Designing a nanobody against RecX

The surface of RecX that this nanobody covers is mostly helical, with a few loop residues between the helices. It mixes hydrophobic side chains with charged ones, chiefly arginines and glutamates. The protein comes from a gammaproteobacterium, and the binder is a single antibody domain of 118 residues.

Target sequence: MNVTVATEDGGADDGQAAFGAAVRLLALREHTRLELQRKLVARGWRNPTLNATLDRLEGEGLLSDYRFAGLLLAQRVRRGYGPLKVRAELAQRGVDAQVVERIFDESDVDWPVCLRDTAARRFGADEGAIDHRERVRRGRQLTQRGFPVSLVRAYLDALARA

Starting nanobody: QVQLQESGGGLVQAGGSLRLSCAASGYIFGRLIMGWYRQAPGKEREFVAAITSSGYTGYADSVKGRFTISRDNAKNTVYLQMNSLKPEDTAVYYCAARDPDGFEPDYWGQGTQVTVSS

Modelled complex:
């Protein structure tokens, strides 16, 4: 009893291949659902196989936007990025706003400390007064890293009082 | 902490077979996504195969149908069966592990040389 593969029932063979492609990507790093969806679409996968694959990965615990958001936040803090950068990256990668707010609400990150640590690594230990040009330069770099203007101003003002 | 040690590399003729082993030590082997990567001289390290804690596998296109990854949780060991070897498979093969709670692979072995002669 042989059934030809020419039938239009592609779910089983498509699903196994799509799952294999996704495992390859997840072995390299964490992904959001949207990010993985985009990569599988680029490789030719379509619904219903696409959604079934993503749902199965979530059910297996191999895919989680909540976990991704927590990991990204931690990594960006270690690399000296501010909260605006993290929010922008999570939105770009398709993490729902509710998940983003949950992660920030649950976070214990002290952003002023993160900013000061970042500044120390990038500009060195503070010795004496800095001129207006250096103040502008530091402000621009810290803002580009995603620190809110209010925190950057507070840091720069504290340097002046020291 | 997880430590990975590869074995089973060597010299083999084209068309031949070789089986790599990766012994893992540490307390959470059953949660790791285990993988094999390779690096040829002058090239970037590339993905070869991965296996999840649940046993699902993924392969690079260049090795599909020729290589098979498997795991033995009782022995904390991951295997890479390499069949129909080609000279372009010549590389240092690395075992790597990613905790599902980690962003990137956190654990790497020292590597084992595979040389495929024509």
């Amino acid at each position: 009893m042989n059934v030809t593969v020419a039938t239009e029932d592609g779910g089983a063979d498509d699903g196994q291949a799509a799952f294999g492609a996704a495992v390859r990507l997840l072995a390299l790093r964490e992904h959001t659902r949207l990010e993985l969806q985009r990569k599988l679409v680029a490789r030719g996968w379509r619904n219903p196989t696409l959604n079934a694959t993503l749902d199965r990965l979530e059910g297996e615990g191999l895919l989680s936007d909540y976990r991704f958001a927590g990991l990204l936040l931690a990594q960006r803090v270690r690399r000296g990025y501010g909260p605006l950068k993290v929010r922008a990256e999570l939105a770009q990668r398709g993490v729902d706003a509710q998940v983003v707010e949950r992660i920030f609400d649950e976070s214990d990150v002290d952003w002023p400390v993160c900013l000061r640590d970042t500044a120390a690594r990038r500009f060195g230990a503070d010795e004496g007064a800095i001129d207006h040009r250096e103040r502008v330069r530091r402000g621009r770099q810290l803002t580009q890293r995603g620190f809110p203007v209010s925190l950057v101003r507070a840091y720069l003002d504290a340097l002046a009082r020291a | 902490q997880v430590q990975l040690q590869e074995s089973g590399g060597g010299l083999v003729q084209a068309g031949g077979s070789l089986r790599l082993s990766c012994a893992a030590s540490g307390y959470i082997f059953g949660r790791l996504i285990m993988g094999w990567y390779r690096q040829a001289p002058g090239k970037e390290r590339e993905f070869v195969a991965a296996i999840t804690s649940s046993g699902y596998t993924g392969y690079a296109d260049s090795v599909k149908g020729r290589f098979t990854i498997s795991r033995d949780n009782a022995k904390n060991t991951v295997y890479l069966q390499m069949n129909s070897l080609k000279p372009e498979d010549t590389a240092v093969y690395y075992c790597a592990a990613r905790d599902p709670d980690g962003f990137e692979p956190d654990y790497w072995g020292q590597g084992t040389q595979v040389t495929v002669s024509s």

Residues are numbered sequentially along each chain, without an antibody numbering scheme. Every structure and binding outcome here is a computational prediction, and none comes from an assay. Each variant is built on the best design so far, called the reference, and compared with it. The first reference is the starting nanobody, which has no reliable modelled pose on RecX.

Variant 1. If the binder's CDR2 loop takes Tyr56 to Phe, Gly58 to Pro and Tyr59 to Phe, the complex is predicted to form less readily. Two hydroxyls go and the backbone stiffens, but neither design docks reliably, so contacts cannot explain the result. The changes are dropped.

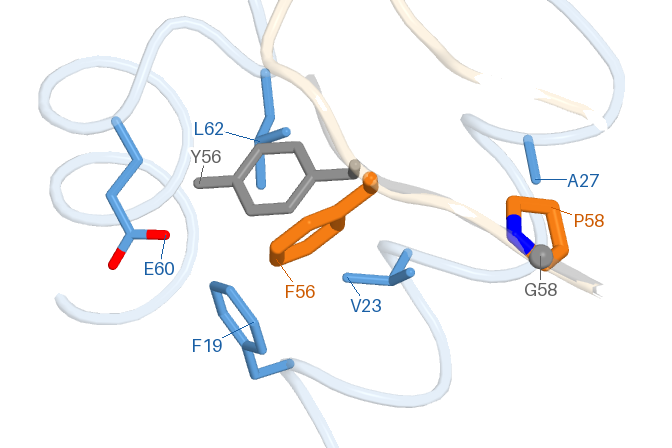
Tyr56 to Phe and Gly58 to Pro near target Phe19, Val23 and Glu60, with the old binder laid onto the new pose; old side chains are gray, new ones orange and target residues blue. These views use one predicted model apiece and draw its polar contacts as dashes; the description keeps to bonds found in a majority of the models.

Variant 2. Here's what Tyr56 to Phe and Gly58 to Leu in CDR2, with Glu104 to Asp in CDR3, do to the binder: they lower predicted affinity. CDR2 becomes greasier and an acidic side chain gets shorter, with no dependable pose to show for it.

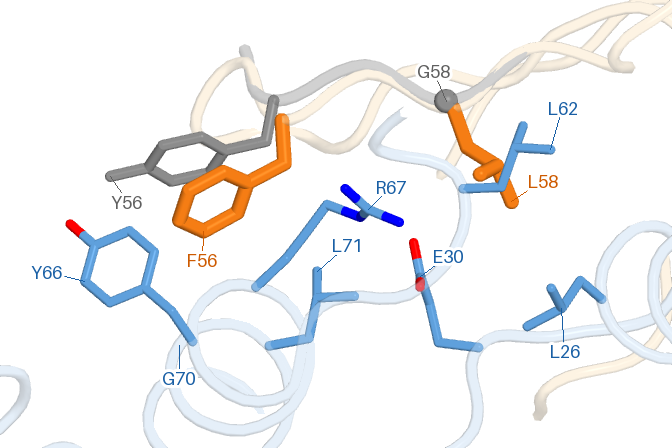
Tyr56 to Phe and Gly58 to Leu near target Leu26, Leu62 and Arg67, with the old binder laid onto the new pose.

Variant 3. For predicted binding, Tyr59 to Lys in CDR2, with Arg98 to Lys and Asp101 to Tyr in CDR3, is detrimental. The binder becomes more positive, but its placement stays uncertain, and the starting design remains the reference.

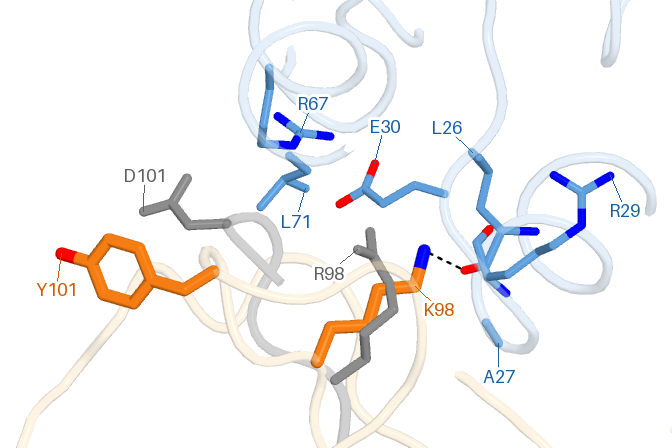
Arg98 to Lys and Asp101 to Tyr, with target Leu26, Glu30 and Arg67.

Variant 4. With Tyr56 to Glu and Gly58 to Thr in CDR2 and Phe103 to Thr in CDR3, the complex is expected to form less readily. Two aromatic rings give way to smaller polar groups, though there is no trustworthy interface in which to judge their loss.

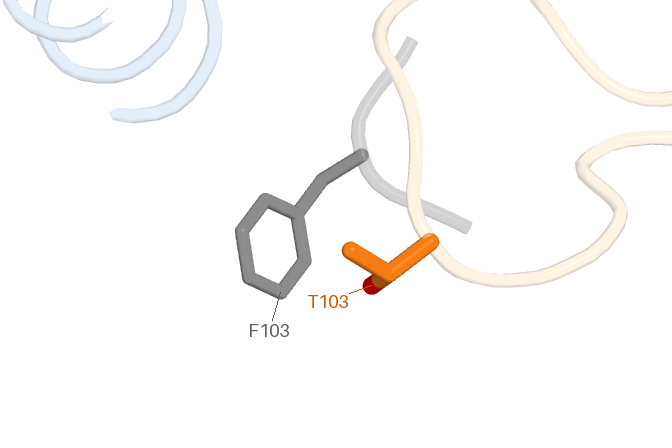
Phe103 to Thr, with the old binder laid onto the new pose and no target residue near enough to draw.

Variant 5. Thr52 to Met and Gly58 to Asn in CDR2, together with Phe103 to Lys in CDR3, lower the computed affinity. Methionine and lysine are long and flexible, and the variant finds no definite position on RecX. It is set aside.

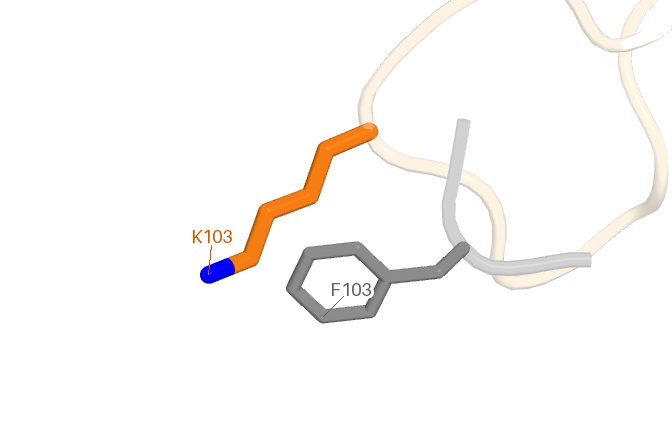
Phe103 to Lys, with the old binder laid onto the new pose and no target residue within drawing range.

Variant 6. Ser54 to Val with Gly58 to Ala, both in CDR2, is unfavorable for modelled binding. Each adds a little hydrophobic bulk, and the pose remains unresolved. Every variant so far that replaces Gly58 has lost ground, though always with other changes alongside.

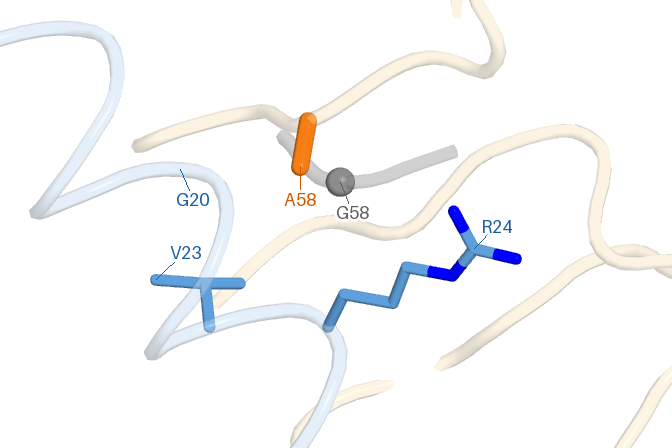
Gly58 to Ala, with target Gly20, Val23 and Arg24.

Variant 7. If CDR3 takes Phe103 to Asn and Pro105 to Trp, the complex is predicted to form less readily. The loop loses one aromatic ring and gains a larger one further along, without settling on the target.

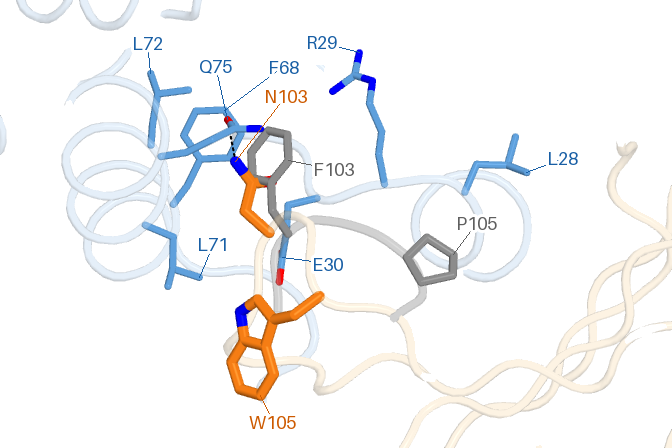
Phe103 to Asn and Pro105 to Trp, with target Leu28, Glu30 and Phe68.

Variant 8. Here's the effect of Ile33 to Val in CDR1, with Asp101 to His and Phe103 to His in CDR3: predicted affinity falls. Histidine keeps a ring at position 103 but makes it more polar. The docking is too uncertain to say whether that matters.

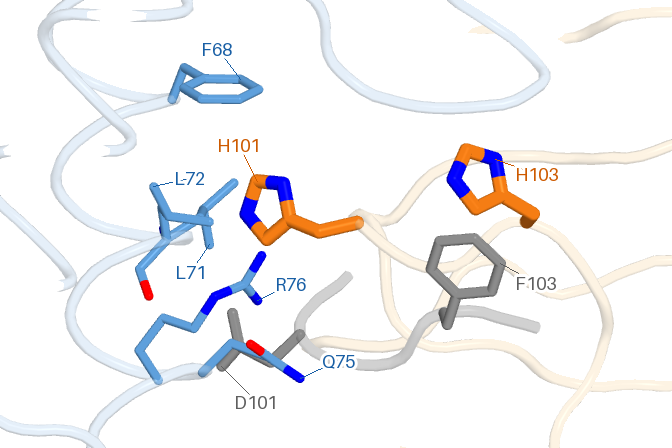
Phe103 to His and Asp101 to His near target Phe68, Leu72 and Gln75, with the old binder laid onto the new pose.

Variant 9. Tyr56 to Asp in CDR2 with Arg98 to Gly in CDR3 is detrimental to computed binding. The pair removes two large side chains and makes the binder more negative. No convincing pose appears, and the reference is unchanged.

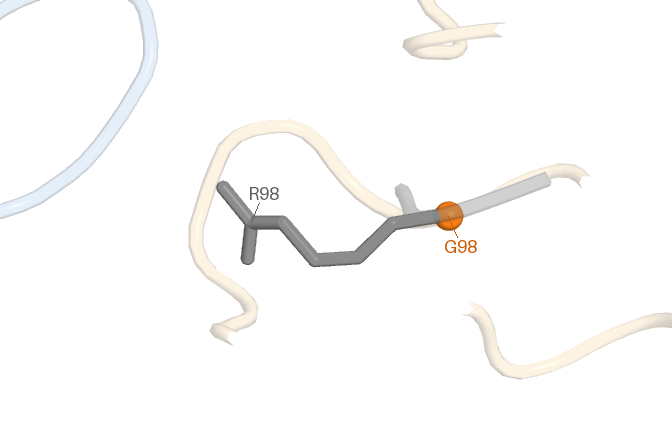
Arg98 to Gly, with the old binder laid onto the new pose and no target residue close enough to show.

Variant 10. With Ser54 to Arg in CDR2 and Pro100 to Ile in CDR3, the complex is predicted to form far more readily. The binder now has a well-defined pose. Its Arg54 makes a salt bridge with target Glu60, while Ile100 rests against target Leu62 and hydrogen bonds through its backbone to target Arg67. Arginine offers reach and charge that serine lacks, and replacing proline frees the backbone while supplying a branched hydrophobic group. Either change, or both, could account for the gain. This becomes the reference.

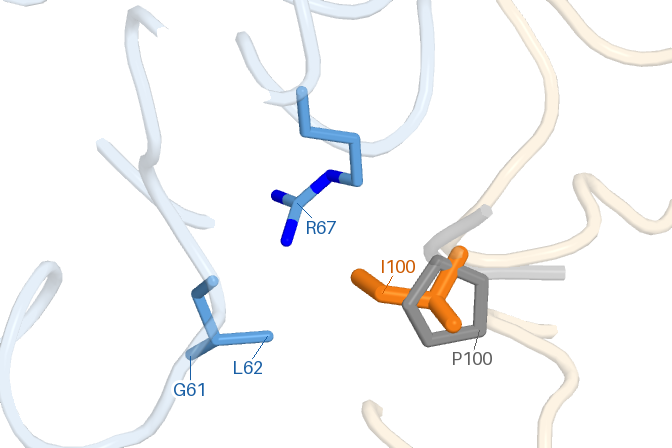
Pro100 to Ile, with target Gly61, Leu62 and Arg67.

Variant 11. Thr52 to Phe, Arg54 to Tyr and Thr57 to Ile, all in CDR2, sharply lower predicted affinity. In the reference, binder Thr52 sits against target Val23 and Leu62, Arg54 pairs with target Glu60, and Thr57 grazes target Gly20 and Val23. The variant has no reliable pose. Tyrosine cannot make the salt bridge, and phenylalanine may be too large for the threonine's place, but these effects cannot be separated. All three changes are discarded.

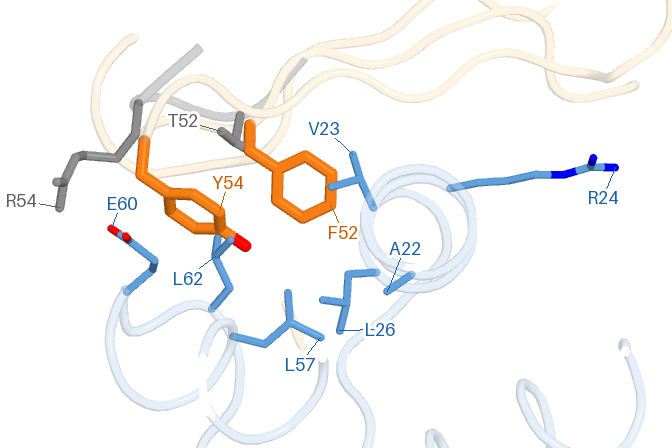
Arg54 to Tyr and Thr52 to Phe near target Val23, Glu60 and Leu62, with the variant laid onto the earlier design's pose.

Variant 12. For predicted binding, Ile28 to Gly in CDR1, with Phe103 to Asn and Pro105 to Ile in CDR3, is detrimental. Binder position 28 has no lasting contact either way. Asn103 keeps the backbone hydrogen bond with target Glu30 but loses the phenylalanine's packing against target Phe68, Leu72 and Gln75. Ile105 retains the proline's contact with target Leu28 and adds a backbone hydrogen bond to it, and binder Ile100 now leans on target Arg67. These gains apparently fail to repay the loss of a ring from a largely hydrophobic patch, and the reference stays.

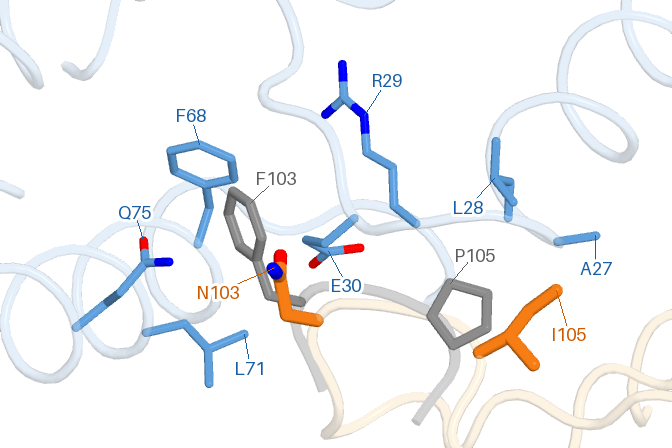
Phe103 to Asn and Pro105 to Ile, with target Leu28, Glu30, Phe68 and Gln75.

Variant 13. If CDR3 takes Arg98 to Ala, Asp101 to Phe and Phe103 to Met, the complex is expected to form far less readily. In the reference, binder Arg98 makes a salt bridge with target Glu30, lies along Arg29 and Glu30, and hydrogen bonds to the backbone of Leu26. Asp101 only brushes target Arg67 and Leu71, while Phe103 covers the patch around target Phe68. The variant loses its defined pose, plausibly because two anchors are altered at once, and is rejected.

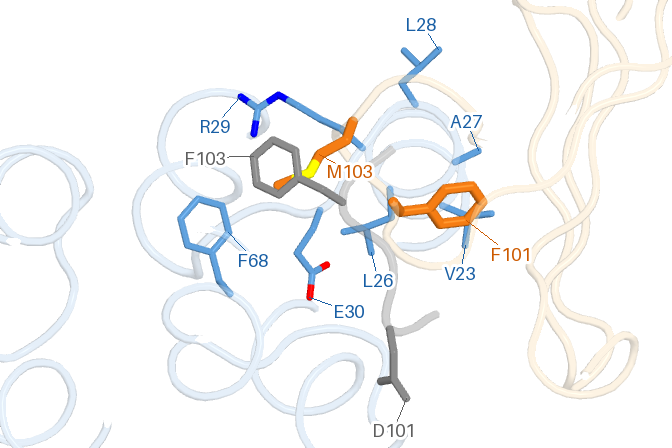
Phe103 to Met and Asp101 to Phe near target Leu26, Glu30 and Phe68, with the variant laid onto the earlier design's pose.

Variant 14. Here's what Asp99 to Ile, Asp101 to Gly and Asp106 to Pro do in CDR3: they raise predicted affinity. Position 99 makes no lasting contact before or after. Gly101 trades the aspartate's glancing contacts for a backbone hydrogen bond to target Glu30, and Pro106 packs against target Leu28, where the aspartate had no steady partner. In CDR1, Arg31 gains hydrogen bonds to the backbone of target Glu60 and Gly61, and Ile33 reaches target Leu26.

In exchange, the binder loses the backbone hydrogen bonds from Ile100 to target Arg67 and from Phe103 to target Glu30, along with Glu104's packing on target Arg29. Glycine's flexibility and proline's nonpolar ring may together seat the loop better. This is the new reference.

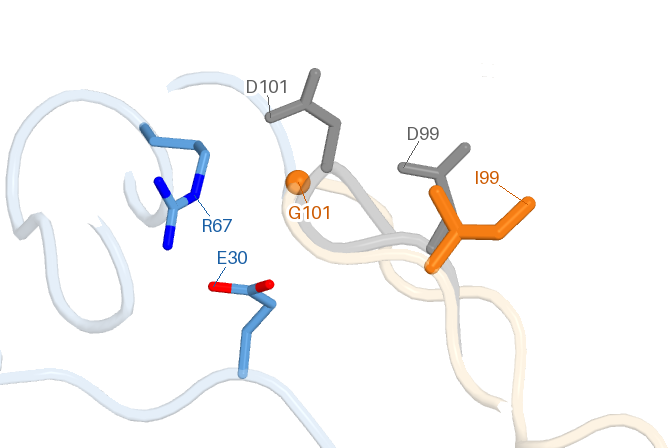
Asp101 to Gly and Asp99 to Ile, with target Glu30 and Arg67.

Variant 15. Ile99 to Pro, Gly102 to Tyr and Pro105 to Asp, all in CDR3, are together beneficial for modelled binding. Positions 99 and 105 have no steady target contact in either design. Gly102 skims target Glu30 and Leu71, and the tyrosine only Glu30, so direct contacts explain little. Elsewhere, binder Glu104 gains a salt bridge with target Arg78, while Arg98 stops packing on target Leu28. A reshaped loop may be presenting the glutamate better. These changes are carried forward.

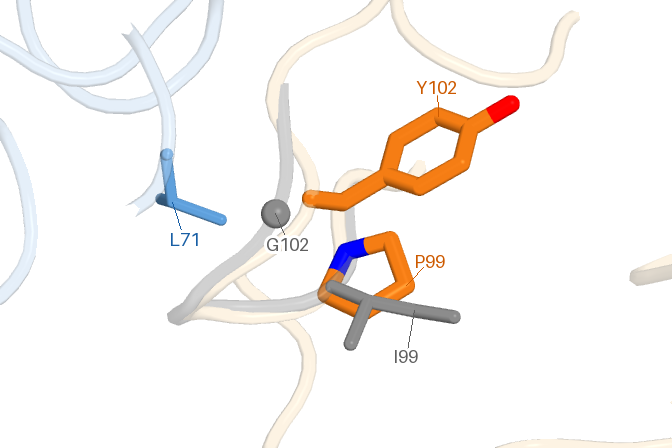
Gly102 to Tyr and Ile99 to Pro, with target Leu71.

Variant 16. With Thr52 to Pro in CDR2 and Arg98 to Ser in CDR3, the complex is predicted to form far less readily. Pro52 preserves the threonine's packing on target Val23 and Leu62. Ser98 hydrogen bonds to the backbone of target Leu28, but gives up the arginine's salt bridge with Glu30, its packing on Arg29 and Glu30, and its bond to Leu26. Binder Tyr56 also loses its packing on target Glu60, and Glu104 its salt bridge with target Arg78. Losing the arginine is the likelier cause, although proline could also distort CDR2. Neither change is kept.

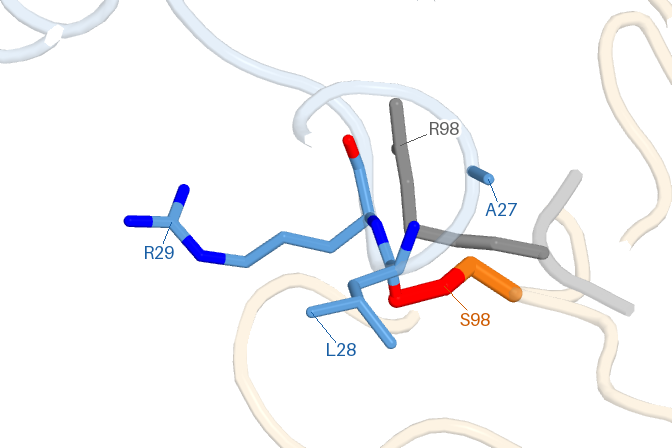
Arg98 to Ser near target Ala27, Leu28 and Arg29, with the old binder laid onto the new pose.

The best design is variant 15, which has a confidently modelled interface and is predicted to bind far better than the start. It carries Ser54 to Arg, Asp99 to Pro, Pro100 to Ile, Asp101 to Gly, Gly102 to Tyr, Pro105 to Asp and Asp106 to Pro.

Final nanobody: QVQLQESGGGLVQAGGSLRLSCAASGYIFGRLIMGWYRQAPGKEREFVAAITSRGYTGYADSVKGRFTISRDNAKNTVYLQMNSLKPEDTAVYYCAARPIGYFEDPYWGQGTQVTVSS

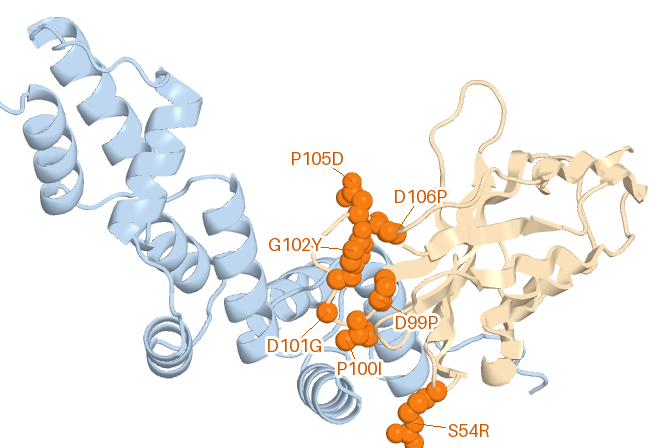
The whole final complex, with RecX in pale blue, the binder in pale orange and side chains that differ from the start as orange spheres.

What does RecX want from a binder? The predictions favor well-placed charges: arginine at binder position 54 for target Glu60, arginine at 98 for target Glu30, and glutamate at 104 for target Arg78 and Arg79. Binder Arg31 and Tyr56 add hydrogen bonds to Glu60, with the tyrosine also lying against target Phe19 and Arg56.

Around these charges, the models favor close packing. Binder Phe103 covers target Phe68, Leu71, Leu72 and Gln75. Ile33 meets target Leu26, Ala27 and Leu62, and the compact Thr52 fits against Val23 and Leu62. Pro106 and framework Tyr37 both contact target Leu28, while framework Phe47 rests on target Arg24. Glycine suits position 101, where the backbone bonds to target Glu30.

The predictions argue against replacing Arg98 or Phe103, since every variant that does so fares worse, and against trading Arg54 for a neutral residue while adding bulk to CDR2. No change was tried alone, so these preferences are inferred from combinations and their modelled contacts.